Side chain by side chain: a nanobody against a Dehalococcoides protein

The starting design was a 118-residue nanobody that sat against a putative phosphoribosyltransferase from Dehalococcoides, using all three CDR loops and part of its framework. All structures and binding effects described here were predicted by computer, and none was measured in an experiment.

Target sequence: MKLLHQSLKDTLLDLVFPQQCLVCSKEGKLFCAQCSDSLSYITPPVCTLCGHHTGDDGVCPQCMSGKIHLDGLRSVFNFEGGIAQAIYALKYHNLRSVAPLLGTFLADYLKQNPIPADIVVPVPIHHSRLKYRGYNQSLLLARELCLHTGLKLDEHWLERSLSSAPQARAKSRTERLENVKNAFIFKYPTTTTPRVIIIDDVATTGATLNACAATLKEAGALSVWGLTIARER

Starting nanobody: EVQLLESGGGEVQPGGSLRLSCAASGFTFSDFWTHWYRQAPGKQREWVSTISRRGYKIYAESVKGRFTISRDNAKNTLYLQMSSLRAEDTAVYYCAREDDDDGGEIVWGQGTLVTVKP

Predicted complex (target, then binder):
């Protein structure tokens, strides 16, 4: 009953507001066949820790030199082209139909590249951004992933710390990495040692995901992997 | 200290053009994603355009085709070239800096007023 009702609403919206390709504007799909063929997947070999494309297997020099709390970070696409446009449509245009598509990409990735997990947790959004955006895009993506995979979702375990607001605004990439280390808290105590996947839309340095991982591991998580739609370096 | 300072606002006729600038100081400009937002009288501040560190540009639907964002890392300056201006473009325009993947704090400029009048 509920699924049929949602399907009818989605069909009616398509009749009134036909989908258009985010790249070329052709009517029909959010990515037409031609634009879908040009999506820039990240392919092996990749760094075993951070998931950037590399020339060989192993851990990249930056991950060898850093303190990494993540057990791994993986991203489906390079942050460019139609994927970047889709991510910004979700972030800034409130285009909800993009979330199921992007969630399908995450689910397909996990099917081809399994990551053992008990629970999915979204990266929490800072309250100042929530004020202007009205929702957490990472939560929308996590919901869609869990819908497609059957993985359990927890929306509230991880929060941004209100008391850890930066004393001074970061002046560089290095300072950003330091400022984010204490930005998160674990809200609900648990007696389990879960395997966790953290969902975000884009990773650049991975610093936010790594800080989330540190917090979750202090709370007893057995493993913490990051999974994102796209990666930019 | 981290600062963003907008300039280039003013009065313009419908169909006219303006170029806004945002001078950045006190941080490594090329490390950050930068944005333009605007706030019309009595309305919430809304996103206008973004340019990523690698130069990917994206626009709100209401300004696509009329506005162009760009940046000059050598001059630590963000730009917004506005053309085909309409009455609804009247607002205070703000440049902003934020991290591209963490949902953290937005650093705001002081704003520059754009008024589109007949």
């Amino acid at each position: 009953m509920k699924l049929l009702h949602q399907s009818l609403k989605d069909t009616l919206l398509d009749l009134v507001f036909p989908q258009q390709c985010l790249v070329c504007s052709k009517e029909g799909k959010l990515f037409c066949a031609q634009c879908s063929d040009s999506l820039s997947y990240i392919t092996p070999p990749v760094c075993t820790l951070c998931g950037h494309h590399t020339g060989d297997d192993g851990v990249c020099p930056q991950c060898m030199s850093g303190k990494i709390h993540l057990d791994g970070l993986r991203s489906v696409f390079n942050f460019e082209g139609g994927i970047a446009q889709a991510i910004y449509a979700l972030k800034y245009h409130n285009l909800r139909s993009v979330a199921p598509l992007l969630g399908t990409f995450l689910a397909d990735y996990l099917k081809q590249n399994p990551i053992p997990a008990d629970i999915v947790v979204p990266v929490p959004i800072h309250h100042s951004r929530l004020k202007y955006r009205g929702y957490n895009q990472s939560l929308l993506l996590a919901r869609e992933l869990c819908l497609h995979t059957g993985l359990k979702l927890d929306e509230h375990w991880l929060e941004r710390s209100l008391s850890s607001a930066p004393q001074a605004r970061a002046k560089s990439r290095t300072e950003r990495l330091e400022n984010v280390k204490n930005a998160f808290i674990f809200k609900y105590p648990t007696t389990t040692t879960p395997r966790v996947i953290i969902i975000d839309d884009v990773a650049t340095t991975g610093a936010t995901l790594n800080a989330c991982a540190a917090t979750l591991k202090e709370a007893g998580a057995l493993s913490v992997w990051g999974l994102t739609i796209a990666r930019e370096r | 200290e981290v600062q963003l300072l907008e300039s280039g606002g003013g009065e313009v006729q419908p169909g006219g053009s303006l170029r806004l600038s945002c001078a950045a100081s006190g941080f490594t400009f090329s490390d950050f994603w930068t944005h333009w937002y605007r706030q019309a009288p009595g309305k919430q501040r809304e996103w206008v355009s973004t340019i990523s560190r690698r130069g990917y540009k994206i626009y709100a639907e209401s300004v696509k085709g009329r506005f162009t964002i760009s940046r000059d890392n050598a001059k630590n300056t963000l730009y917004l070239q506005m053309s085909s201006l309409r009455a609804e473009d009247t607002a205070v325009y703000y440049c902003a800096r934020e991290d591209d993947d963490d949902g953290g704090e937005i650093v705001w400029g002081q704003g520059t007023l754009v008024t589109v009048k007949p």

Residues are numbered sequentially along each chain, without an antibody numbering scheme. In CDR1, Trp33 lay against the target's Phe79, Tyr88 and Glu232. In CDR2, Tyr56 met the target's Phe79 and Glu80, and Ile58 rested on its Tyr88. CDR3 carried an acidic run from Glu98 to Asp102 that reached the target's Arg129, Arg176 and Thr204. This nanobody was the first reference, meaning the best design so far, on which new swaps were made and judged.

The first design, Asp31Ala/Arg53Tyr, ranked lower than the reference. Asp31 had hydrogen bonded to the backbone of target Arg173, whereas alanine made no lasting contact. Tyr53 replaced a positive charge near that arginine and bonded to target Arg173 and Glu232, but the binder's Ser52 lost its bond to Glu232 and its Asp99 lost a salt bridge to target Arg176. The losses may have outweighed the new bonds, though neither swap was tested alone.

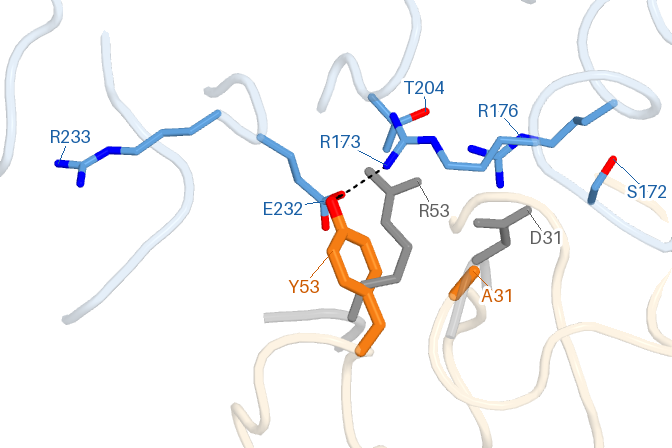
Asp31Ala/Arg53Tyr near target Arg173, Arg176 and Glu232, with old side chains in gray, new ones in orange and target residues in blue. Only one of the repeated predictions is pictured each time, with dashes for its possible hydrogen bonds; the text follows the consensus of the predictions, so the two can differ.

Asp101Arg/Asp102Glu, in CDR3, left predicted binding about the same. Arg101 gave up the aspartate's hydrogen bonds to target Thr204 and formed salt bridges with target Asp200 and Asp201, although it also approached the positive Lys91 there. The longer Glu102 paired with the target's Lys91 and Arg133 in place of Arg129. With both kinds of charge on offer, the loop seemed to exchange one set of partners for a comparable one.

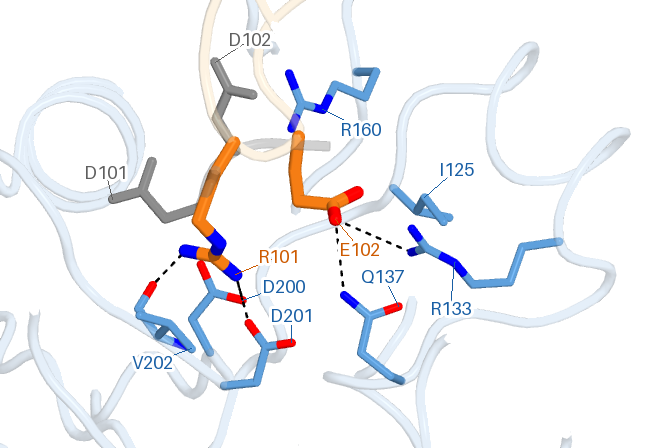
Asp101Arg/Asp102Glu among target Arg133, Gln137, Asp200 and Asp201.

Asp100Phe/Asp101Gly/Val107Leu was predicted to bind more weakly. Phe100 traded a hydrogen bond to target Thr204 for a place among the target's Phe79, Tyr88 and Tyr92, a plausible home for an aromatic ring. However, Gly101 also lost the bonding to Thr204, and Leu107 only grazed target Arg169, on which valine had rested. The new packing apparently did not cover those costs, and glycine may also have loosened the loop.

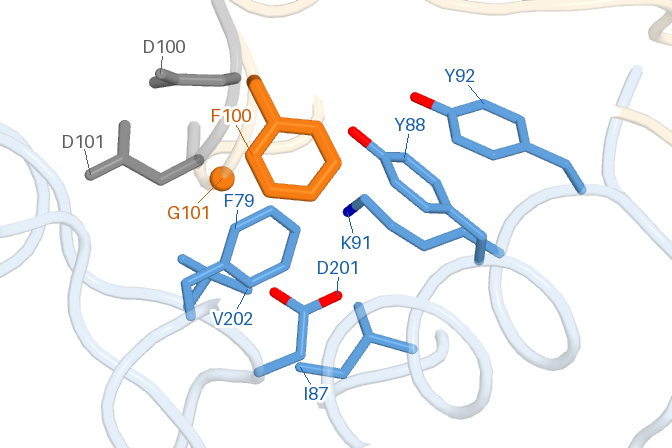
Asp100Phe/Asp101Gly beside target Phe79, Tyr88, Lys91 and Tyr92.

With Phe27Tyr/Tyr56Trp/Asp102Thr, the ranking hardly moved. Tyr27 leaned on target Lys171 as phenylalanine had, while Trp56 kept the contact with target Phe79 but lost the bond to Glu80. Thr102 exchanged a salt bridge to target Arg129 for packing against the target's Arg176, Leu177 and Val180. Gains and losses may have roughly cancelled.

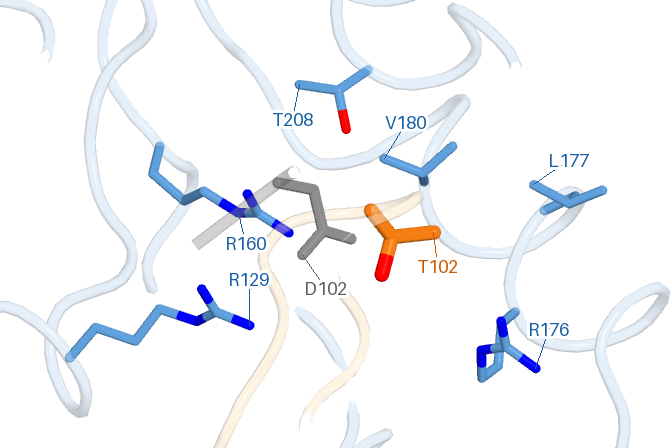
Asp102Thr with target Arg129, Arg176, Leu177 and Val180.

Arg53Asn/Arg54Lys/Glu98Asp ranked level with the reference. Asn53 removed a positive charge beside target Arg173 but made little contact itself, and Lys54 bonded to the backbone of target Arg233 where arginine had packed. The shorter Asp98 kept the salt bridge to target Arg129 and lost the hydrogen bond to Tyr92, suggesting that this bond was dispensable here.

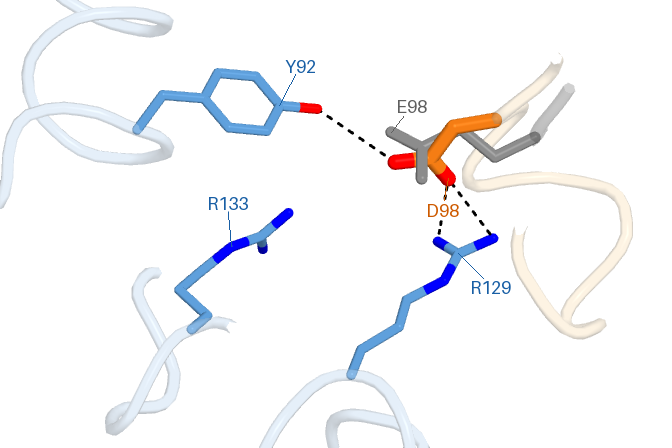
Glu98Asp near target Tyr92, Arg129 and Arg133.

Asp100Leu/Asp101Arg was expected to reduce affinity greatly. The aspartates had hydrogen bonded to target Thr204, and the variant could not be placed reliably on the target, leaving no new contacts to interpret. Arg101 had been tolerated alongside Glu102, so suspicion fell on Leu100, or on removing these neighbouring acids together.

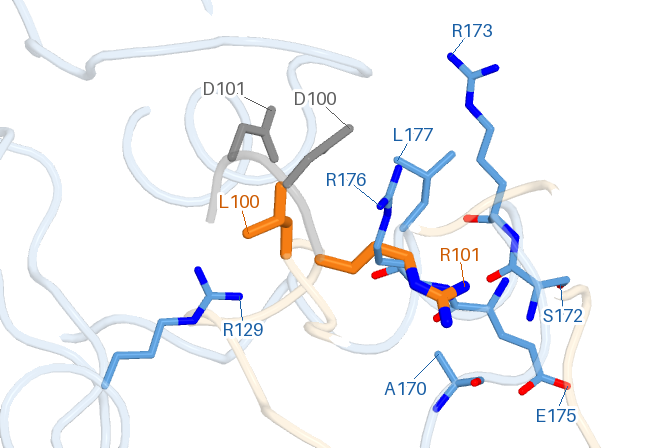
Asp100Leu/Asp101Arg, with the variant laid onto the earlier design's pose, near target Arg129, Arg173 and Arg176.

The single swap Ile106Arg ranked higher and became the reference. At the end of CDR3, isoleucine had lain against target Arg129, and its replacement put another positive charge close to that residue, which would normally be unfavorable. The binder's Asp102 gained a backbone hydrogen bond to Arg129, while its Glu98 and Asp101 lost some contact with the target. These contacts did not explain the gain.

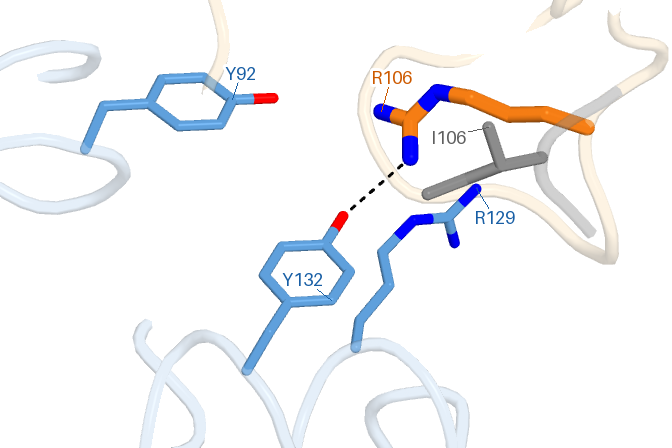
Ile106Arg beside target Tyr92, Arg129 and Tyr132.

Added on top of Arg106, Trp33Phe/Arg53Thr was predicted to bind more tightly, and both swaps were carried forward. Phe33 packed against the target's Phe79, Thr204 and Glu232, as tryptophan had in the reference, though without the hydrogen bond to Glu232. Arg53 had been forming a salt bridge with that glutamate while sitting near the positive target Arg173. The small, neutral threonine hydrogen bonded to Glu232 without this charge conflict. Either a neater ring fit or less repulsion could have helped.

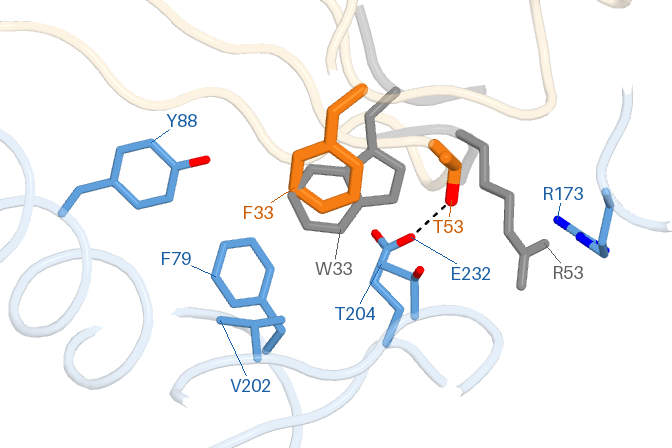
Trp33Phe/Arg53Thr with target Phe79, Arg173, Thr204 and Glu232.

Phe33His ranked far lower than this new reference. Histidine lost the packing against target Phe79 and Thr204 and only brushed Glu232. The nanobody shifted, and its Tyr37 and Ser52 lost their hydrogen bonds to target Tyr92 and Glu232, respectively. A smaller, more polar ring seemed unable to hold this spot, suggesting that hydrophobic bulk here helped seat the whole binder.

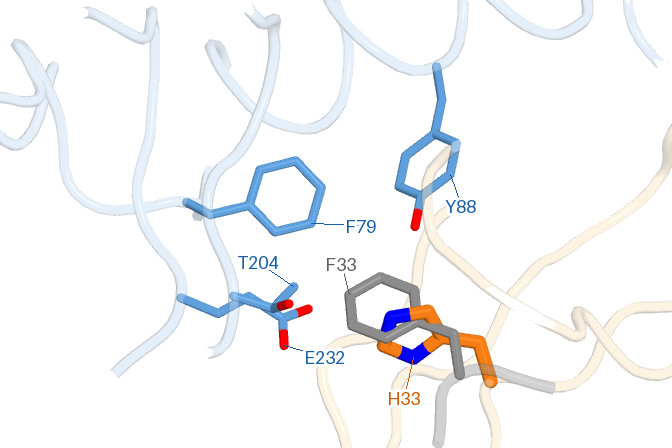
Phe33His facing target Phe79, Tyr88, Thr204 and Glu232.

For Arg54Phe, in CDR2, the prediction was weaker binding. Phenylalanine kept the backbone hydrogen bond and packing with target Glu232, and it removed a like charge near target Arg173. It lay against target Arg233 but could not reproduce arginine's hydrogen bond to that residue's backbone. Lysine had made that bond in an earlier design that held its rank, so a long, positive hydrogen bond donor may suit this position.

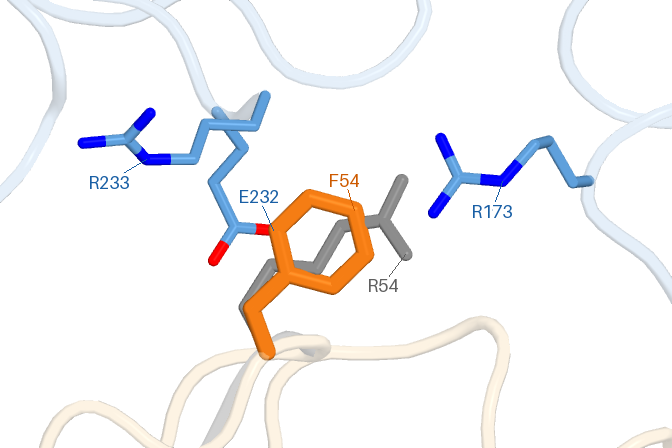
Arg54Phe next to target Arg173, Glu232 and Arg233.

Tyr56Val/Lys57Leu/Asp100Glu was expected to enhance affinity and took over as the reference. Tyr56 had been lying along the target's Glu80, Gly81 and Ala84 and bonding to Gly81 and Gln85. The compact valine settled against target Phe79 and Glu80, and the binder's Ile58 gained contact with Gln85. Leu57, like the lysine before it, had little to do with the target.

In CDR3, Asp100 had by then acquired a salt bridge to target Arg176 and bonds to Thr204, Thr205 and Thr208, yet Glu100 held no stable contact. The binder's Glu98 regained its salt bridge to target Arg129, while its Thr28 lost its bonds to target Lys171. Better CDR2 packing was a plausible contributor, but with so much polar contact lost, the structure explained the result only in part.

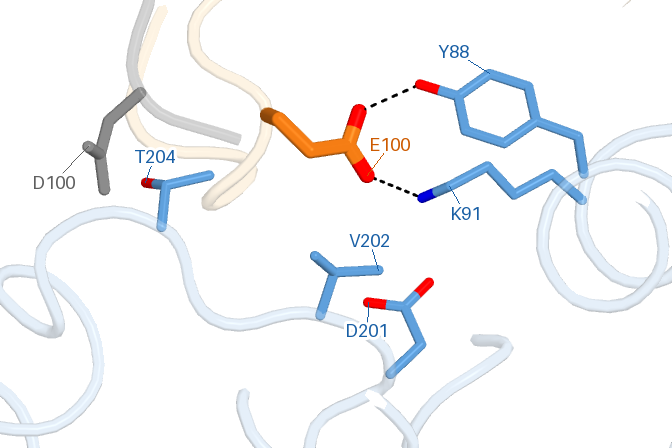
Asp100Glu, with the old binder laid onto the new pose, near target Lys91, Asp201 and Thr204.

Thr28Trp/Ile58Asn/Glu100His made no clear difference to predicted affinity, although the pose shifted. Trp28 remained at the fringe of target Lys171, and His100 found contact with target Val180. Asn58 kept touching target Tyr88 but exchanged the rest of isoleucine's packing for hydrogen bonds to target Gln85 and His93, which may have compensated. The reference stayed as it was.

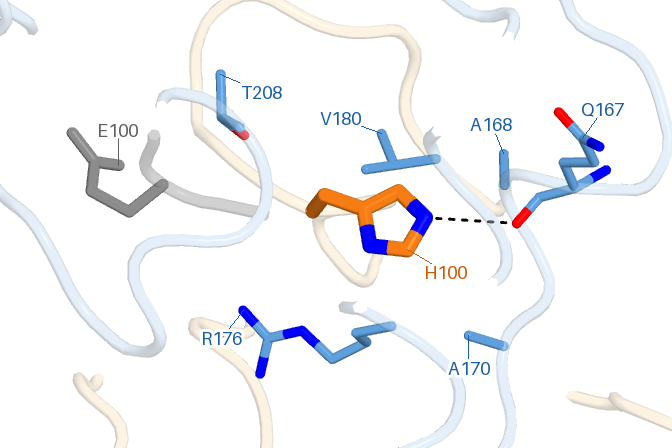
Glu100His, with the old binder laid onto the new pose, near target Arg176, Val180 and Thr208.

Phe33Asn was predicted to bind far more weakly. The small amide lost the ring's contacts with target Phe79, Thr204 and Glu232 and scarcely reached Tyr88. As with histidine, the binder's Tyr37 and Ser52 lost their hydrogen bonds to the target. Similar damage from different polar replacements strengthened the case for a large hydrophobic ring at position 33.

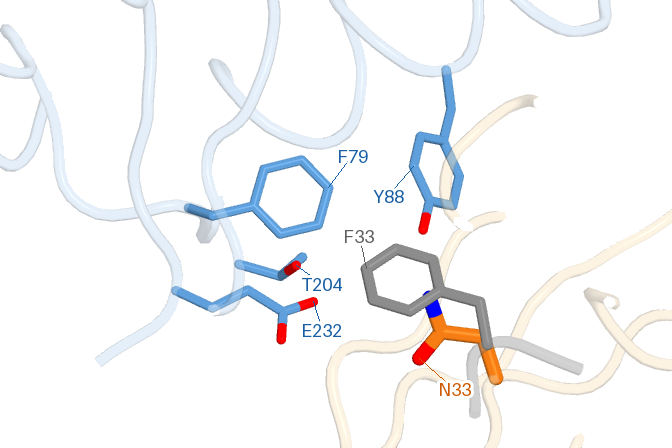
Phe33Asn with target Phe79, Tyr88, Thr204 and Glu232.

Glu100Gln/Asp102Ser ranked about even with the reference and was not kept. Gln100 rested against target Asn179 and Val180, where glutamate had lacked a partner, and Ser102 was as loosely engaged as the aspartate had become. The binder's Asp99 gained a salt bridge to target Arg169 as its Glu98 lost the one to Arg129. In this background, the charges at 100 and 102 appeared unnecessary.

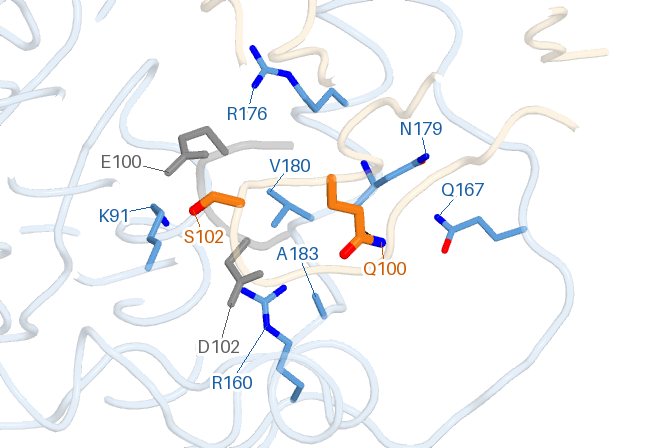
Glu100Gln/Asp102Ser, with the old binder laid onto the new pose, near target Lys91, Arg160, Asn179 and Val180.

Ile58Arg ranked far lower. Isoleucine had nestled among the target's Phe79, Ala84, Gln85 and Tyr88, and with arginine no trustworthy pose emerged. A long, charged side chain probably fitted this largely nonpolar patch poorly. Since asparagine had been tolerated alongside other swaps, size or charge seemed a likelier problem than polarity alone.

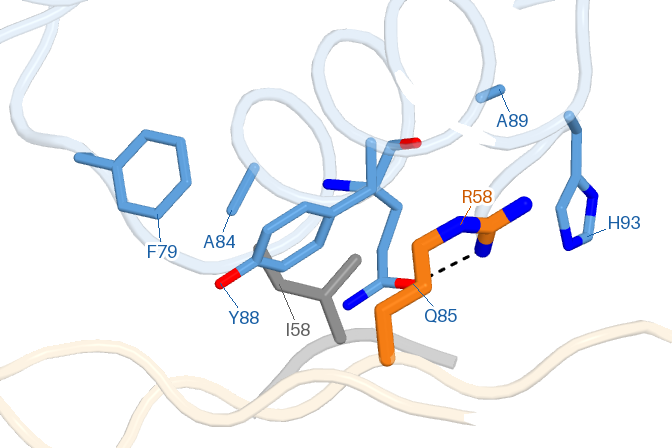
Ile58Arg with target Phe79, Ala84, Gln85 and Tyr88.

Val56Tyr, which restored the original residue, was expected to reduce affinity. Tyrosine again bonded to the backbone of target Gly81 but lacked valine's contact with Phe79, and the binder's Ile58 lost its packing against target Ala84 and Gln85. The larger ring may have crowded its neighbour. This reversal isolated one part of the earlier triple swap and indicated that valine itself contributed.

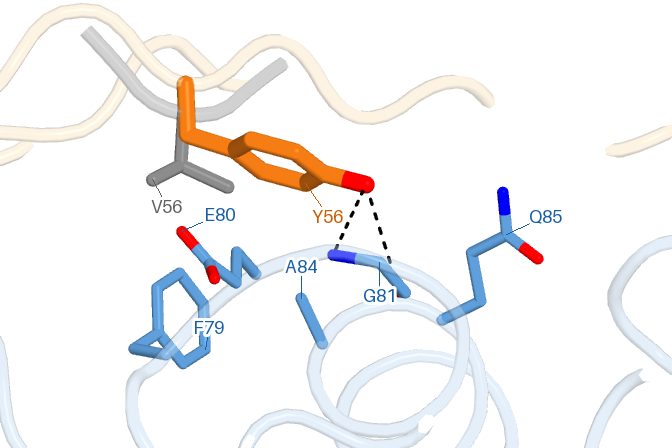
Val56Tyr along target Phe79, Glu80, Gly81, Ala84 and Gln85.

Predicted binding was essentially unchanged by Thr53Ser, so threonine stayed. Serine kept the hydrogen bond to target Glu232, although the binder's Ser52 lost contact with target Phe79. Threonine's extra methyl group seemed to matter little.

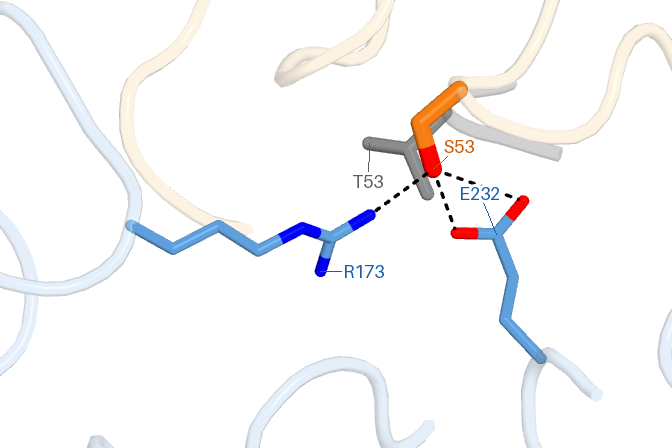
Thr53Ser near target Arg173 and Glu232.

The best design overall carried Trp33Phe/Arg53Thr/Tyr56Val/Lys57Leu/Asp100Glu/Ile106Arg. It ranked far higher than the starting nanobody, and its interface was predicted with confidence.

Final nanobody: EVQLLESGGGEVQPGGSLRLSCAASGFTFSDFFTHWYRQAPGKQREWVSTISTRGVLIYAESVKGRFTISRDNAKNTLYLQMSSLRAEDTAVYYCAREDEDDGGERVWGQGTLVTVKP

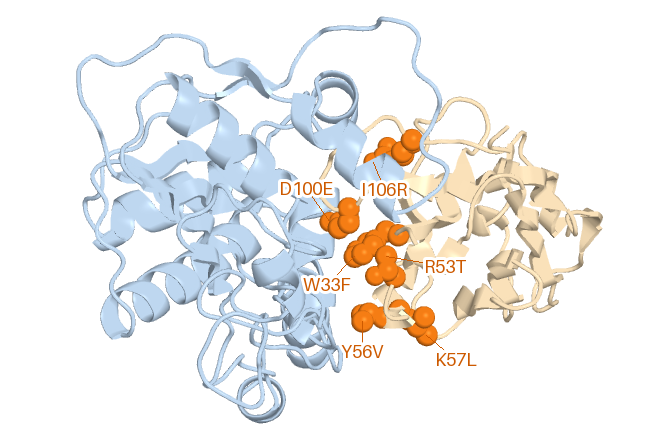
The whole final complex, with the target in pale blue, the binder in pale orange and the side chains that differ from the start as orange spheres.

Taken together, the predictions favored a binder that fitted closely around the target's Phe79, Tyr88 and Glu232. On the binder, that meant a hydrophobic aromatic ring at 33, a compact valine at 56 and isoleucine at 58. Near target Glu232, they favored arginine over phenylalanine at binder position 54 and accepted either small hydroxyl side chain at 53. The framework's Tyr37, Trp47 and Thr50 completed this face against target Tyr88 and Tyr92.

In CDR3, the favored design kept Glu98 paired with target Arg129 and Asp101 bonded to target Thr204, although neither contact appeared essential. Arginine was preferred to isoleucine at binder position 106 for unclear reasons, and positions 100 and 102 accepted several polar residues. The predictions argued most strongly against smaller polar residues at 33, arginine at 58, and Leu100 combined with Arg101. They also disfavored Phe100 in the combination tried and a return to tyrosine at 56, even though each made appealing contacts of its own.